User: An aspartate on a helix of nitrogen regulatory protein P-II lies among several CDR-H3 residues of this antibody Fv design. How do the two proteins meet?

Target: MKLIKAFVRVDKIDDVLGGLELAGAPGATVSRVHGVGYGYRRHLGGLAPNDLSKTEDAFKVEVVCRAEQVADLLDAVVTRARTGFAGDGIVFVTHVEQVLKIRDGKEGREAL

Starting design: VH: QVQLQESGPGLVKPSETLSLTCTVSGFPVGGSDWHWVRQAPGKGLEWLGVILYNGNTEYNTPFTSRLTISVDTSKNQFSLKLSSVTAADTAVYYCAREYLIALLHWGQGTLVTVSS VL: EIVLTQSPDFQSVTPKEKVTITCRASQSVEAGLHWYQQKPDQSPKLLIKHATTLQSGIPSRFSGSGSGTDFTLTINSLEAEDAATYYCQQSIGNPSTFGQGTKLEIK

Predicted starting complex, target first:
């Protein structure tokens, strides 16, 4: 089992979720986050605010899937999230050691 | 497995419209960005354009007035129309699927000859 | 438009030799540079994507290097089946463009 974790522009979330569904994702978890890019703030002058309202909004999308689904799910995210400009985001793929459905205890592929 | 197959007339008269269809199997056509690339006999590859997953198109500069790329989701196909053709448009035409910004899946190509 | 210039245009090579093909972009394409192999009467085949990433199913004798404007495709020990034309392609700029191609023949 694999976990796909993507950080995408706020205005791309609906397209990304639609693409994940089309590519066969069993489901997705979405949370709104604030991104901090330490390389992009040099032109803002000498102020270093600790206010999260001055960071870029993004959506974090998480999908647990079978290893054979990763290629299509990655492409669905990249295709829909990409604008060609800085700030398009990043996608991680990690191994998932165990998957368990909370309601009935189904494991692995059956939990999804 | 994703497979692409070009189809259309192999012979087109000058000044007419070249029309090709790429039939996609193994993946929904609304799920990717789809490209057309051509190759004149004995020449290199020339990128013609792309239709994005959302229906937007981008065309190579010389073709912006003559080229239309479209999609038919009901038949799982995308198409190319090139108007006002001349002998210079004689080429093998390829359709291709974009994967992670590279062109991974290609059709086998179809030769279109522009001749009276 | 971003012009990709390959070098050499043509090379006659001996089996087991190391072969290098270069692609130079007229402006930076970052890592968005891809390599294709095309044998006579066949469709192009993706070898290397994102400058350095070997496509699944491609022999490990193929490798790519570079970023920005200067890129190299390397075949470490040439096989007879590697006789083909090789193209670089950039997908950063609009329009996307191909290099003019490099033809490899076996001596």
């Amino acid at each position: 089992m694999k976990l796909i974790k993507a950080f995408v522009r706020v205005d791309k979330i609906d397209d990304v979720l639609g693409g994940l569904e089309l590519a066969g994702a069993p489901g997705a978890t979405v949370s709104r986050v604030h991104g901090v890019g330490y390389g992009y703030r040099r032109h803002l002058g000498g102020l270093a605010p600790n206010d999260l309202s001055k960071t870029e909004d993004a959506f974090k999308v998480e999908v647990v899937c079978r290893a054979e689904q990763v290629a299509d799910l990655l492409d669905a995210v990249v295709t829909r999230a990409r604008t060609g400009f800085a700030g398009d985001g990043i996608v991680f793929v990690t191994h998932v050691e165990q998957v368990l459905k909370i309601r009935d205890g189904k494991e692995g592929r059956e939990a999804l | 497995q994703v497979q692409l197959q070009e189809s259309g007339p192999g012979l087109v008269k000058p000044s007419e419209t070249l029309s090709l269809t790429c039939t996609v199997s193994g993946f929904p056509v609304g799920g990717s960005d789809w490209h057309w690339v051509r190759q004149a006999p004995g020449k290199g590859l020339e990128w013609l354009g792309v239709i994005l997953y959302n229906g937007n198109t981008e065309y190579n500069t010389p073709f912006t007035s003559r080229l239309t790329i479209s999609v038919d989701t009901s038949k799982n196909q995308f198409s190319l129309k090139l108007s006002s053709v001349t002998a210079a448009d004689t080429a093998v035409y390829y359709c291709a699927r974009e994967y992670l910004i590279a062109l991974l899946h290609w059709g086998q190509g179809t030769l279109v000859t522009v001749s009276s | 438009e971003i012009v990709l210039t390959q070098s050499p245009d043509f090379q006659s090579v001996t089996p087991k030799e190391k072969v290098t093909i270069t692609c130079r972009a007229s402006q930076s394409v970052e890592a968005g540079l891809h390599w294709y192999q095309q044998k006579p009467d066949q469709s192009p085949k993706l070898l290397i994507k994102h400058a350095t990433t070997l496509q699944s199913g491609i022999p490990s004798r193929f490798s790519g290097s570079g970023s920005g404007t200067d890129f190299t495709l390397t075949i470490n020990s040439l096989e007879a089946e590697d006789a083909a034309t090789y193209y670089c392609q950039q997908s950063i700029g609009n329009p996307s463009t191909f290099g003019q191609g490099t033809k490899l023949e076996i001596k």

Expert: All structures and effects on binding here are computed, so they are plausible estimates rather than measurements. Numbering is sequential along each chain.

That aspartate, target D75, forms a salt bridge with VH R97, touches VH Y99 and L100, and hydrogen-bonds to the L100 backbone. VH F27 meets target D72, VH P28 meets target L22, and VH Y53 lies against target D15, T79 and R80. VH I101 and the backbone of VL S91 engage R82 in a target loop.

User: What does VH Y53L do?

Expert: It scores far below the start. In CDR-H2, tyrosine hydrogen-bonds to target D15 and rests against D15, T79 and R80. Leucine lacks both ring and hydroxyl, which may explain why no reliable binding arrangement emerges.

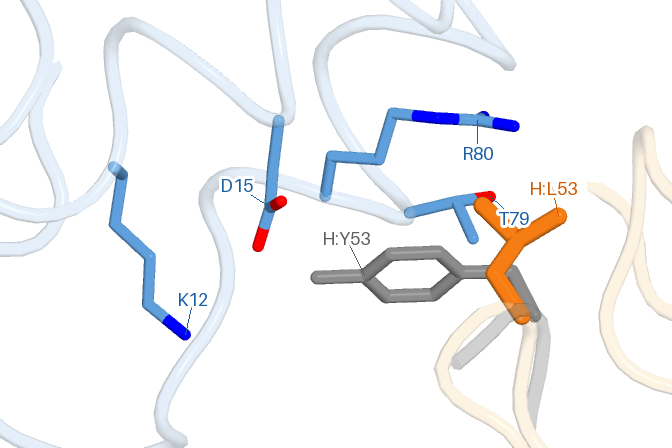
VH Y53L is overlaid on the earlier pose, with the old side chain gray, the new one orange, and target K12, D15, T79 and R80 blue. The close-ups each come from a single predicted structure, whose polar contacts are dashed; the text follows the consensus of the predictions, so the two can differ.

User: And VH S32N, in CDR-H1?

Expert: The calculation strongly disfavors it. Serine only grazes target D75, and the asparagine candidate cannot be placed with confidence. A larger side chain might crowd this spot, but so faint a contact explains little.

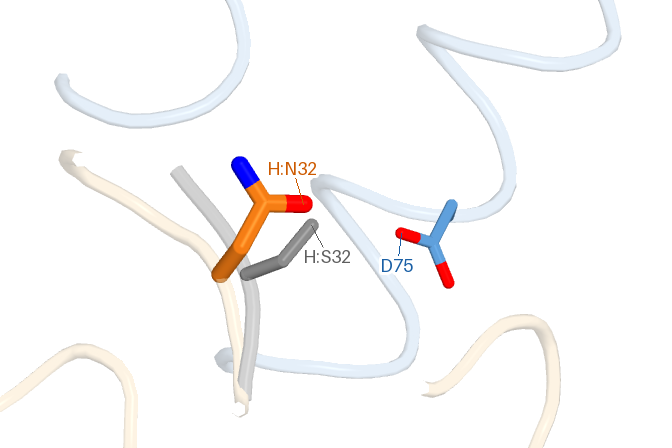
VH S32N is overlaid on the earlier pose beside target D75.

User: What about its neighbor, VH D33G?

Expert: This candidate scores far below the start. Aspartate just brushes target T79, and with glycine the docking is uncertain. The contact alone does not account for that; perhaps glycine loosens the loop.

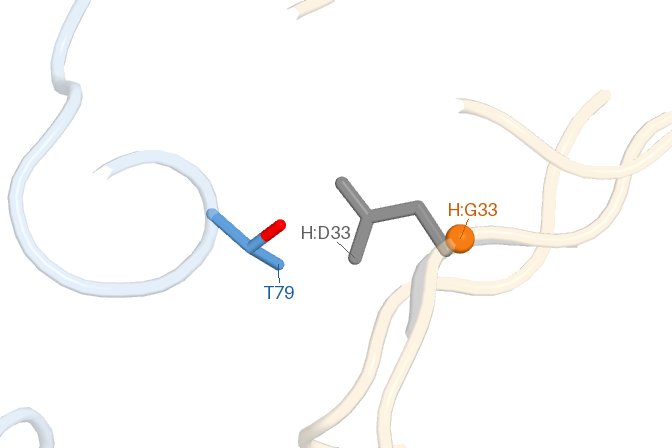
VH D33G is shown with target T79.

User: How does VH L100V fare in CDR-H3?

Expert: It is heavily disfavored. Leucine lies across L74, D75 and V78 on the target helix, while valine yields no dependable pose. Valine is also hydrophobic, but shorter and branched nearer the backbone, so shape probably matters here.

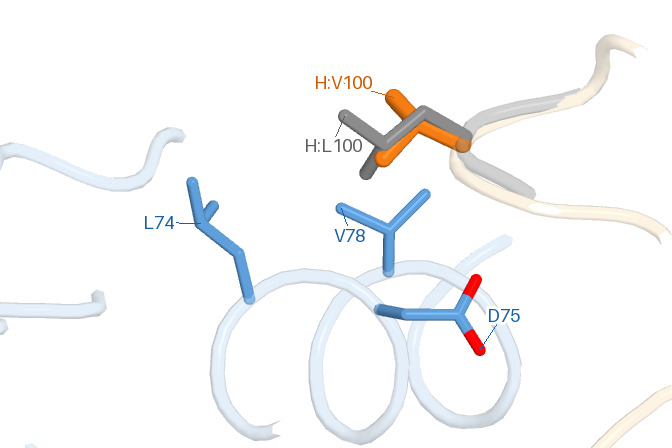
VH L100V is shown with target L74, D75 and V78.

User: What happens with VH Y53E?

Expert: It scores far below the start, and its placement is unresolved. Glutamate removes the ring that meets target T79 and R80, and its negative charge may repel target D15, tyrosine's hydrogen-bond partner.

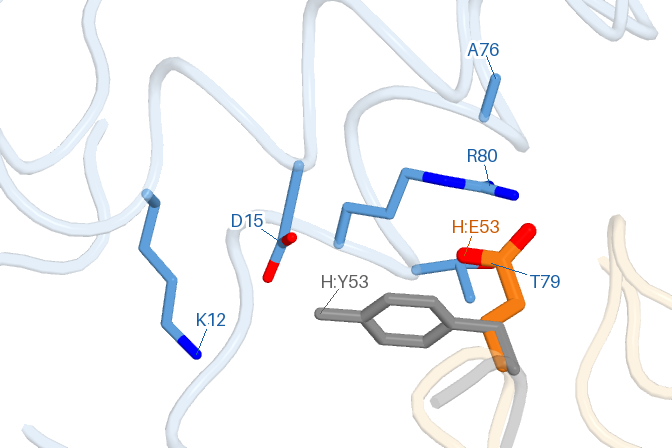
VH Y53E is overlaid on the earlier pose among target K12, D15, A76, T79 and R80.

User: And VH R97I, in CDR-H3?

Expert: The mutation is strongly disfavored. Arginine pairs its positive charge with target D75, which isoleucine cannot do. Losing that salt bridge is a likely reason that no convincing complex is predicted.

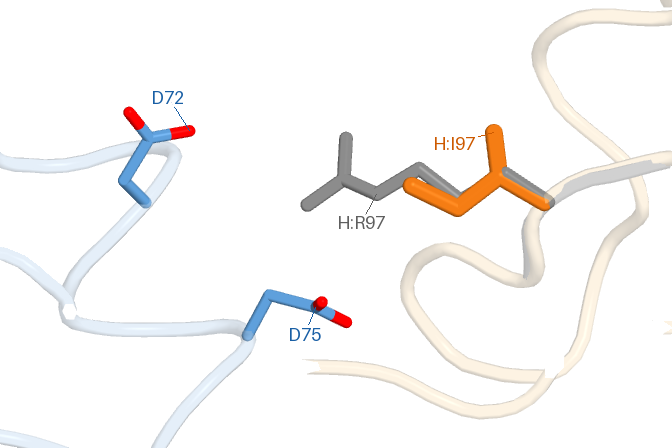
VH R97I is overlaid on the earlier pose near target D72 and D75.

User: How does VH Y53I compare?

Expert: It scores far below the start, with no trustworthy pose. Isoleucine cannot hydrogen-bond to target D15, and its branched shape presumably substitutes poorly for a flat ring against target T79 and R80.

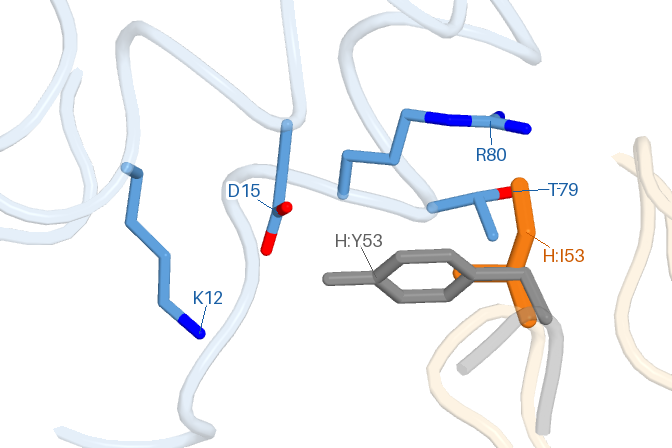
VH Y53I is overlaid on the earlier pose with target K12, D15, T79 and R80.

User: What does VH Y99R do in CDR-H3?

Expert: The calculation disfavors it by a wide margin. Tyrosine rests on target A71 and D75, whereas the arginine candidate has no settled placement. Although this helix is acidic, a positive charge apparently cannot replace the ring's packing.

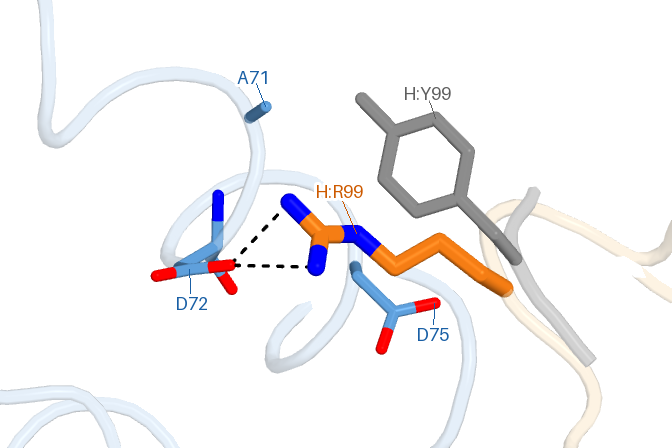
VH Y99R is shown with target A71, D72 and D75.

User: What about VH G31Q, in CDR-H1?

Expert: It scores above the start and becomes the running best. Glycine only skims target L22 and R80, while glutamine has a side chain that settles against L22. Elsewhere, VH P28 loses its contact with target L22, and VH L100 loses its backbone hydrogen bond to target D75. The new packing seems to outweigh those losses, and Q31 is carried forward.

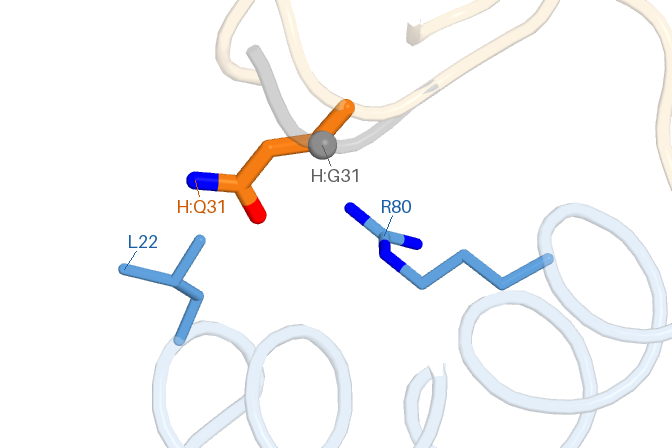
VH G31Q is shown with target L22 and R80.

User: On that background, how does VH Y53W fare?

Expert: It scores below the running best. Tryptophan still lies against target D15, T79 and R80, but the hydrogen bond to D15 disappears. This suggests that an aromatic ring preserves the fit, while tyrosine's hydroxyl adds something further.

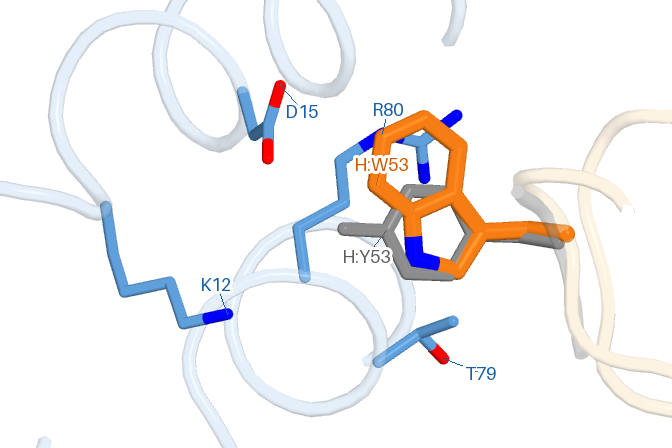
VH Y53W is shown with target K12, D15, T79 and R80.

User: And VH I101Q, in CDR-H3?

Expert: It is strongly disfavored. Isoleucine leans against target R82, and with glutamine the complex cannot be modelled reliably. Arginine has a hydrocarbon stem beneath its charged tip, which may suit a nonpolar neighbor better than an amide.

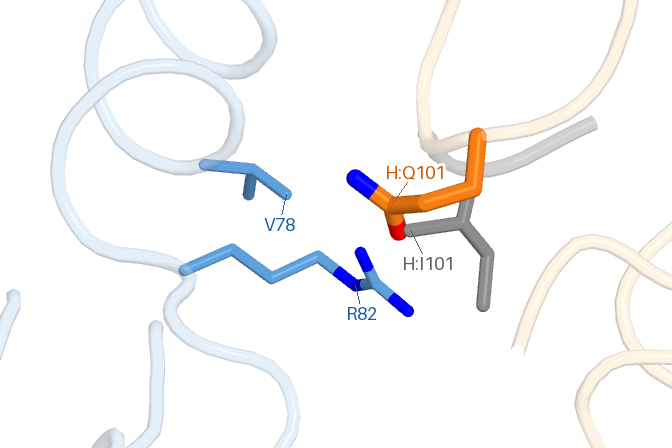
VH I101Q is shown with target V78 and R82.

User: What happens with VH Y53D?

Expert: This candidate scores far below the running best and lacks a clear docking position. Aspartate is probably too short to reproduce tyrosine's contacts with target T79 and R80, and it would bring a like charge toward target D15.

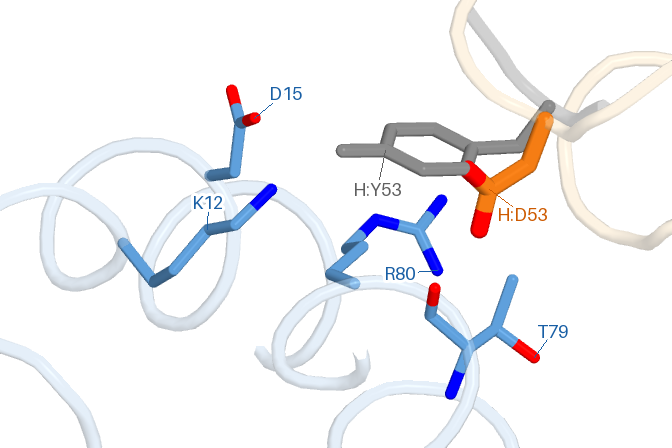
VH Y53D is overlaid on the earlier pose beside target K12, D15, T79 and R80.

User: How about VH L100Y?

Expert: The calculation heavily disfavors it. In the running best, leucine nestles against target L74 and V78; tyrosine leaves the pose in doubt. Its ring may be too bulky, and together with the valine result, that points to a patch suited to leucine's size and shape.

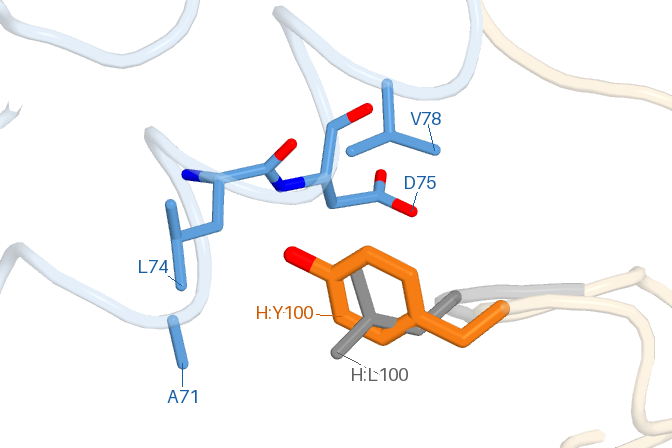
VH L100Y is shown with target A71, L74, D75 and V78.

User: What does VH Y99F do?

Expert: It is favored and becomes the running best, with VH Q31 retained. Before this mutation, tyrosine touches target A71 and D75 and, in the Q31 background, hydrogen-bonds to the A71 backbone. Phenylalanine gives up that bond but keeps both contacts and adds target D72.

Its neighbors adjust too. VH L100 regains its packing and backbone hydrogen bond with target D75, while contact with target V78 passes from VH L100 to VH I101. Removing the hydroxyl may let the loop sit better along the helix.

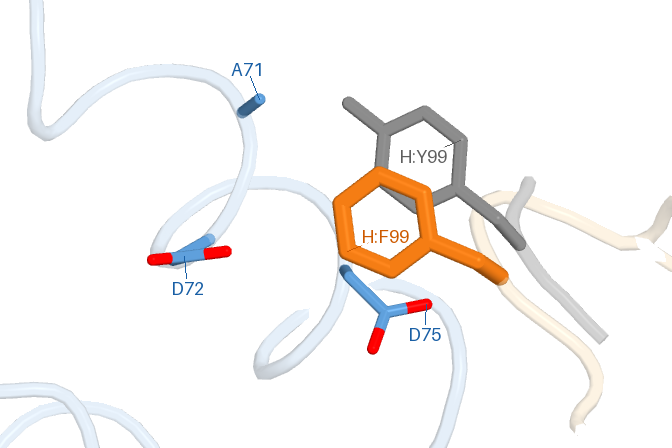
VH Y99F is shown with target A71, D72 and D75.

User: And VL G32A, in CDR-L1?

Expert: It scores about level with the running best and is not kept. Neither glycine nor alanine makes a lasting contact with the target. VH I101 loses its contact with target V78, with little apparent consequence.

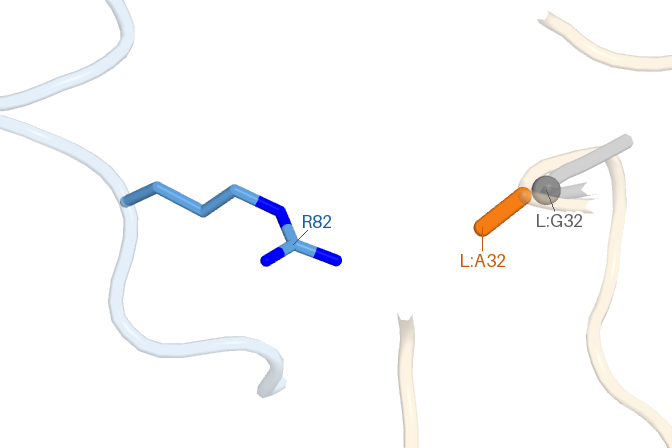
VL G32A is shown with target R82.

User: Which design is best overall?

Expert: The one carrying VH G31Q and VH Y99F scores far above the start, with moderate confidence in its predicted interface.

Final design: VH: QVQLQESGPGLVKPSETLSLTCTVSGFPVGQSDWHWVRQAPGKGLEWLGVILYNGNTEYNTPFTSRLTISVDTSKNQFSLKLSSVTAADTAVYYCAREFLIALLHWGQGTLVTVSS VL: EIVLTQSPDFQSVTPKEKVTITCRASQSVEAGLHWYQQKPDQSPKLLIKHATTLQSGIPSRFSGSGSGTDFTLTINSLEAEDAATYYCQQSIGNPSTFGQGTKLEIK

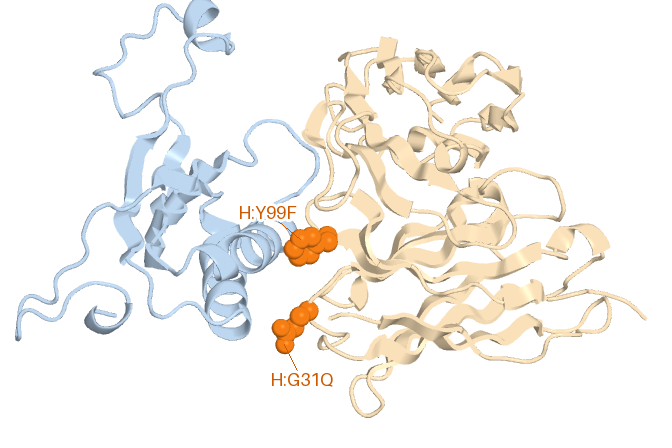
The whole final complex shows the target in pale blue and the binder in pale orange, with the side chains of VH Q31 and F99 as orange spheres.

User: What does this target want from a binder?

Expert: The predictions favor a CDR-H3 that combines one salt bridge with close nonpolar packing. VH R97 supplies the positive charge for target D75, and VH F99 lays a plain aromatic ring over target A71, D72 and D75. VH L100 fits against target L74 and D75 and bonds to D75 through its backbone. VH I101 covers target V78 and R82, while the VL S91 backbone hydrogen-bonds to R82.

Beyond that loop, they favor tyrosine at VH 53, with its ring against target T79 and R80 and its hydroxyl toward target D15, and glutamine at VH 31 to reach target L22.

They disfavor aliphatic or acidic residues at VH 53 and, less severely, tryptophan. They also argue against isoleucine at VH 97, arginine at VH 99, valine or tyrosine at VH 100, and glutamine at VH 101. Even the lightly touching VH S32 and D33 score far above their tested replacements, so a faint contact does not mean a position is free to change.